Nanobody variants against a Bacteroidota HTH hxlR-type domain-containing protein

This site on the HTH hxlR-type domain-containing protein from Bacteroidota mixes hydrophobic helical surface with acidic and basic side chains. A binder must cover the nonpolar parts without burying charges that lack partners. All structures and binding effects here are computed estimates, not measurements.

Target sequence: MAKDFSKKKLCTDRCPLRIVMDRFGDKWSILIIMALSENGIMRFNELSTCIDGISLKVLSSTLRALEEDGFITRTVYPEVPPRVEYELSSIGHEMVPYIKEISEWAIRNFRTKLL

Starting nanobody: EVQLVESGGGLVQPGGSLRLSCAASGRTSFINSMAWYRQAPGKGRELVAGITRNGRTNYADSVKGRFTISRDNAKNTLYLQMNSLRPEDTAVYYCAALQQFVLHDLLKYDEIFDYWGQGTLVTVSS

Numbering is sequential along each chain, and every replacement is in the binder. At the start, CDR2 residues R53, N54 and R56 hydrogen-bond to target T49, N39 and E38, respectively. In CDR3, F101 and L103 cover the area around target M34, while H104, D105, Y109 and E111 make polar contacts. Each mutant is built from and compared with the reference, the best design so far.

Mutant 1. R to Y at position 56 and L to N at position 106 are computed to be strongly negative for binding. In the reference, binder R56 hydrogen-bonds to the backbone of target E38, and binder L106 rests on target S103. The mutant cannot be placed reliably, so contacts do not show whether the bulky ring or the polar amide is responsible.

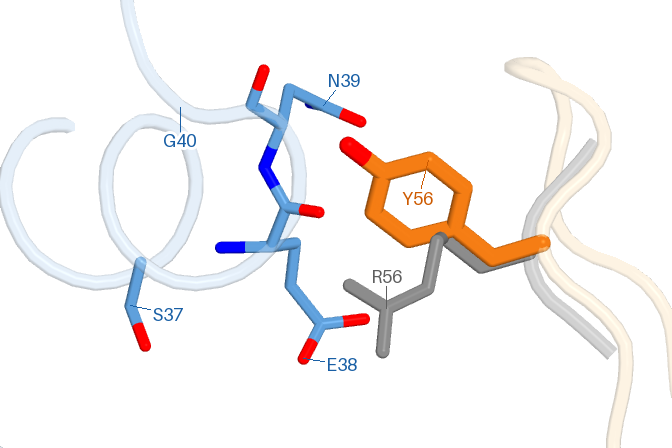
R (gray) to Y (orange) at position 56, overlaid on the earlier pose, with target S37, E38, N39 and G40 in blue. Dashes in these pictures mark polar contacts in a single prediction; a bond that most other predictions lack is treated as absent in the text.

Mutant 2. With Q to R at position 99 and E to S at position 111, predicted binding stays about where it was. Either side chain at 99 only grazes target D52. Serine gives up a salt bridge to target R111, suggesting that this pair contributes little. The starting design remains the reference.

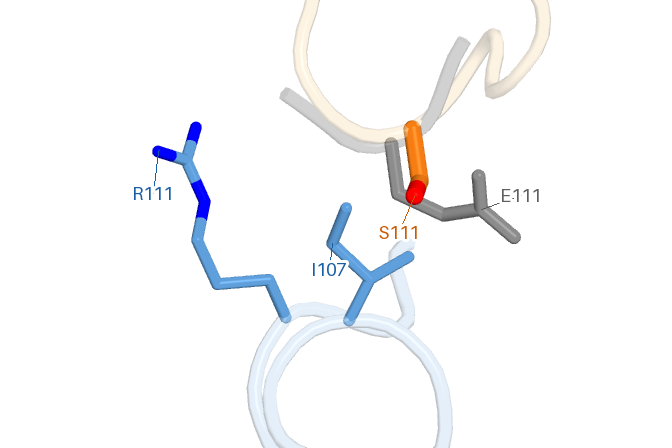
E to S at position 111, beside target I107 and R111.

Mutant 3. When F to L at position 30, R to S at 53, F to I at 101 and Y to Q at 109 are applied, binding should weaken greatly. The reference uses R53 for a salt bridge to target D52, F101 to cover target M34 and A35, and Y109 to hydrogen-bond to target E104. No dependable pose emerges, and the effects cannot be separated.

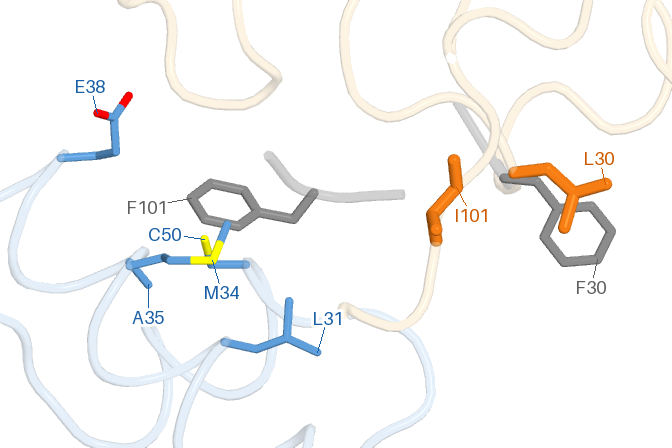
F to I at position 101 and F to L at 30, overlaid on the earlier pose, with target M34, A35 and C50.

Mutant 4. With S to Q at position 29, R to L at 56, L to F at 103 and E to S at 111, predicted engagement intensifies. Binder L56 trades a hydrogen bond for packing against target E38, and the larger binder F103 additionally reaches target I99. Binder S111 lies against target R111, while binder Q29 has no stable partner. Elsewhere, binder N32 gains a hydrogen bond to the target C50 backbone, and binder L106 leaves target S103. Added nonpolar contact may explain the gain, though no replacement is isolated. This becomes the reference.

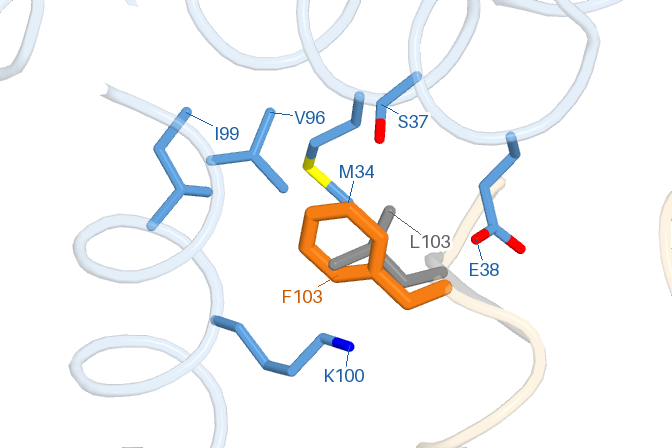
L to F at position 103, among target M34, V96, I99 and K100.

Mutant 5. With H to L at position 104 and S to E at position 111 in place, the nanobody is predicted to bind worse. Leucine keeps the hydrogen bond from its backbone to target E38 but loses histidine's side-chain bond and packing, a plausible cause. Binder E111 only brushes target I107, and binder N54 stops packing against target N39.

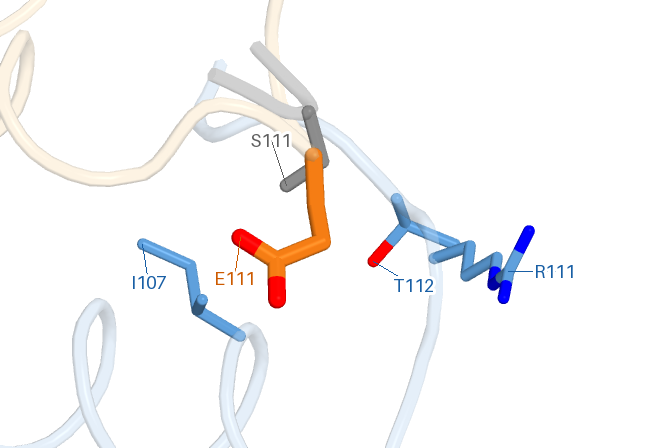
S to E at position 111, near target I107, R111 and T112.

Mutant 6. Q to G at position 100, H to L at 104, S to E at 111 and I to L at 112 should give looser binding than the reference. Glycine drops a marginal contact with target L31, while binder E111 and L112 maintain packing against target R111 and I107. The side-chain bond to target E38 and the packing against target N39 vanish again, adding to the suspicion that histidine matters.

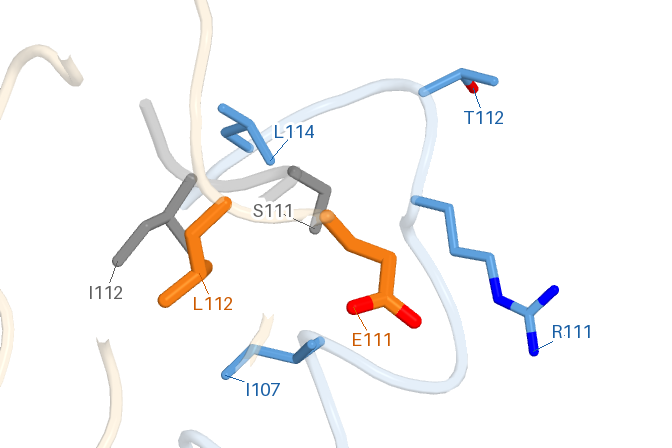
S to E at position 111 and I to L at 112, with target I107, R111 and L114.

Mutant 7. R to Q at position 53 and H to R at position 104 are computed to be sharply unfavorable for binding. In the reference, binder R53 hydrogen-bonds to the target T49 backbone. Arginine at 104 complements the charge of target E38 but may be too long for histidine's place. Without a credible pose, that remains conjecture.

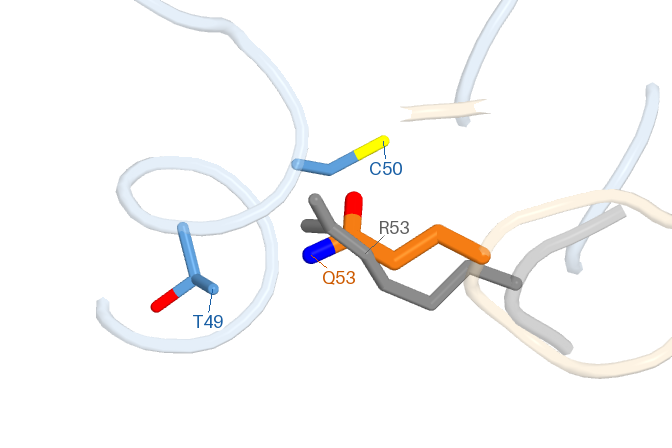
R to Q at position 53, beside target T49 and C50.

Mutant 8. With Q to R at position 99 and F to P at position 101, predicted binding gets better. Binder R99 forms a salt bridge with target D52. Proline keeps target A35 and C50 as partners and exchanges target M34 and E38 for L31 and I51. Binder F30 now packs against target D52, and binder Q100 bonds to that residue's backbone while touching target L31. Since arginine makes no such bridge in mutant 2, the compact proline may help seat the loop. Both replacements enter the reference.

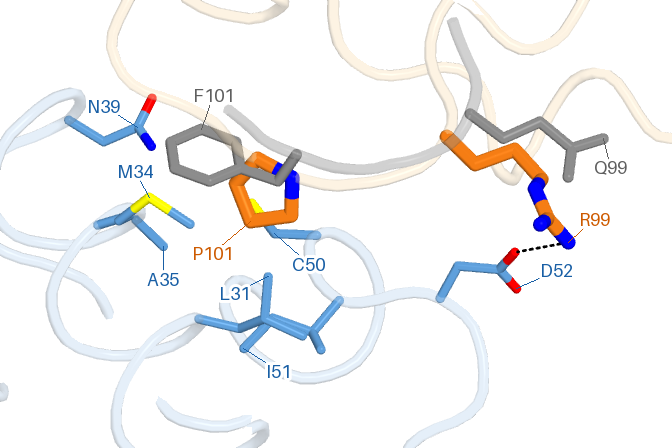
F to P at position 101 and Q to R at 99, with target L31, A35, C50, I51 and D52.

Mutant 9. When P to F at position 101, H to L at 104, D to S at 105 and I to L at 112 are applied, binding is expected to weaken severely. These remove the proline against target I51, the histidine bonded to target E38 and the carboxylate paired with target K100, and reshape a side chain covering target I107. The pose is too uncertain to apportion the loss.

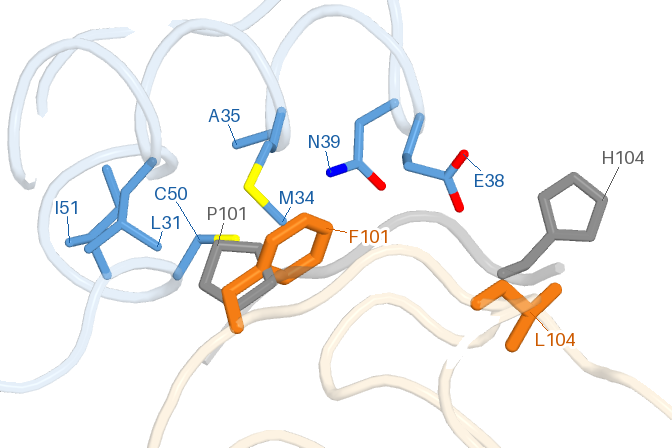
P to F at position 101 and H to L at 104, with target L31, A35, E38 and I51.

Mutant 10. With F to R at position 30 and F to L at position 103, modelled engagement intensifies. Binder R30 preserves packing against target D52 and adds a salt bridge, which plausibly drives the gain. Binder L103 gives up target S37 and I99 but retains target M34, E38, V96 and K100, and binder L106 returns to target S103. This is the new reference.

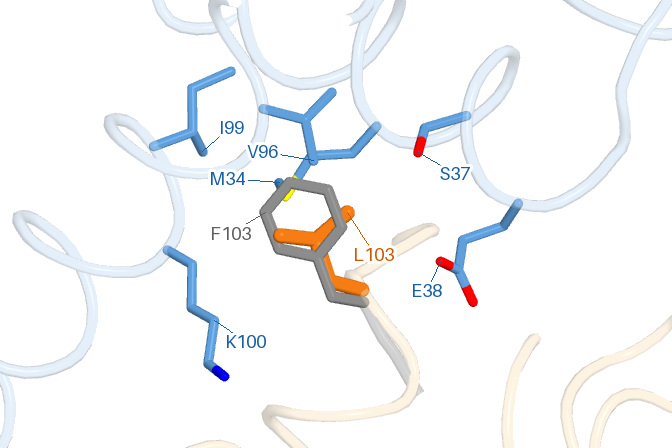
F to L at position 103, among target M34, E38, V96 and K100.

Mutant 11. With Y to N at position 109 and S to W at position 111 in place, the nanobody is predicted to bind far worse. Asparagine still touches target I107 but loses tyrosine's hydrogen bond and packing with target E104. Binder I112 also leaves target I107. Tryptophan spreads over target I107, R111 and L114, apparently without compensating.

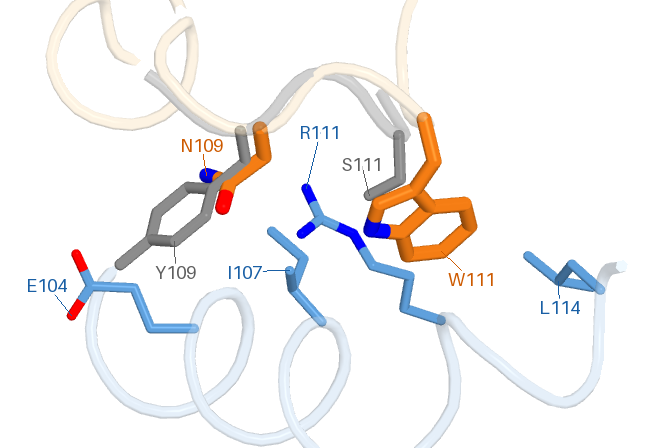
S to W at position 111 and Y to N at 109, with target E104, I107, R111 and L114.

Mutant 12. Y to I at position 109 and D to N at position 110 are expected to bind much less tightly than the reference. Isoleucine meets target S103 and I107 but has no hydroxyl for target E104, and neutral asparagine loses a salt bridge to target R111. Either loss could matter. Binder K108 pairs with target E104 instead, while binder N54, P101 and I112 each lose some packing.

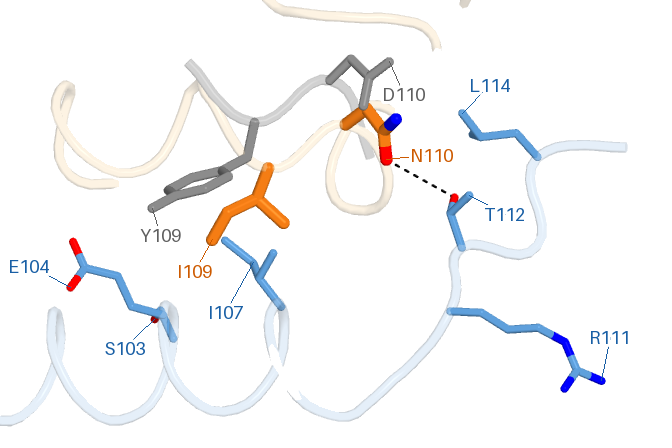
Y to I at position 109 and D to N at 110, with target S103, E104, I107 and R111.

Mutant 13. T to I at position 52 and L to I at position 103 are computed to be negative for binding. Binder I52 gains packing against target E38, but binder L56 and I103 both lose theirs. The added bulk at 52 may crowd binder L56, or branching nearer the backbone may fit poorly at 103.

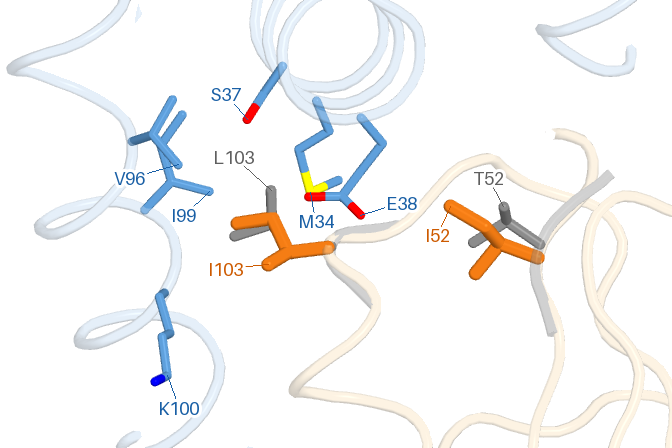
L to I at position 103 and T to I at 52, with target M34, E38, V96 and K100.

Mutant 14. With N to D at position 54, R to Y at 99, L to V at 106 and I to N at 112, predicted binding gets much worse. The partner of target N39 turns acidic, a positive charge leaves target D52, and nonpolar surface facing target S103 and I107 shrinks. Any could hurt, and no trustworthy pose distinguishes them.

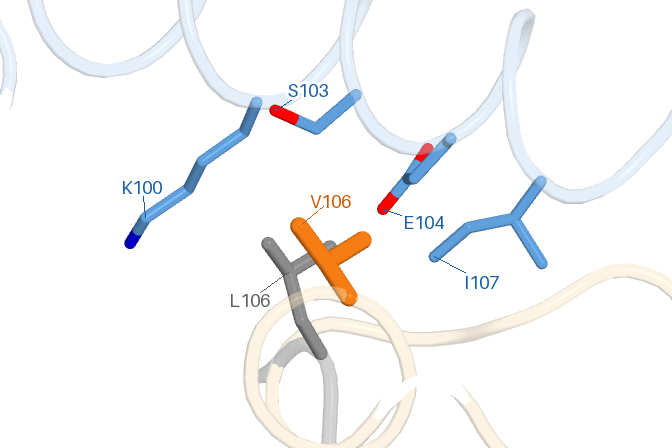
L to V at position 106, near target K100, S103, E104 and I107.

Mutant 15. When L to I at position 56 and Y to L at position 109 are applied, modelled binding weakens greatly. Binder I56 still contacts target E38. Leucine keeps tyrosine's packing partners, target E104 and I107, but cannot supply its hydrogen bond. As in mutant 12, binder K108 bridges to target E104 while binder N54, P101 and I112 lose packing, suggesting that tyrosine steadies the wider interface.

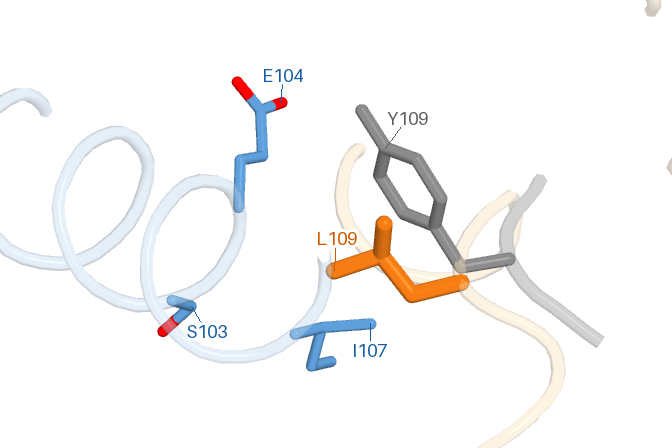
Y to L at position 109, beside target S103, E104 and I107.

Mutant 10 is the best design overall, predicted to bind far better than the start, with moderate confidence in its interface. It carries S to Q at position 29, F to R at 30, R to L at 56, Q to R at 99, F to P at 101 and E to S at 111.

Final sequence: EVQLVESGGGLVQPGGSLRLSCAASGRTQRINSMAWYRQAPGKGRELVAGITRNGLTNYADSVKGRFTISRDNAKNTLYLQMNSLRPEDTAVYYCAALRQPVLHDLLKYDSIFDYWGQGTLVTVSS

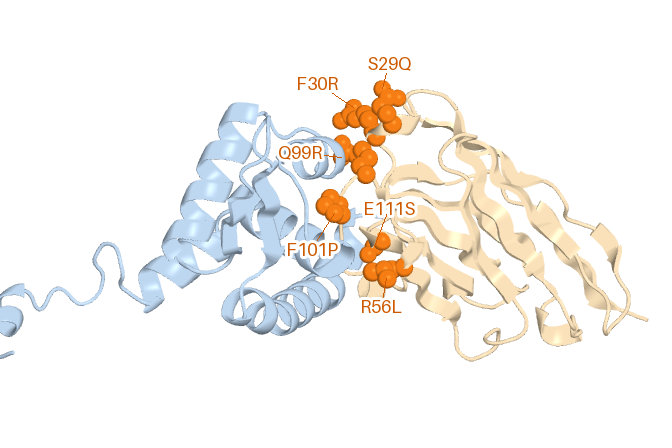
The final complex, with the target pale blue, the binder pale orange and side chains that differ from the start as orange spheres.

The predictions favor binder arginines at 30 and 99 around target D52, a compact proline at 101 against target L31, A35, C50 and I51, and leucines at 56 and 103 against target E38, with phenylalanine also accommodated at 103. They favor keeping binder H104 and Y109 as hydrogen-bonding rings for target E38 and E104. Supporting contacts join binder N54, D105, D110 and I112 to target N39, K100, R111 and I107, respectively, while serine suffices at binder position 111. Because replacements come in groups, these assignments are inferences. The clearest thing to avoid is exchanging binder H104 or Y109 for a side chain that cannot keep the hydrogen bond to its target glutamate.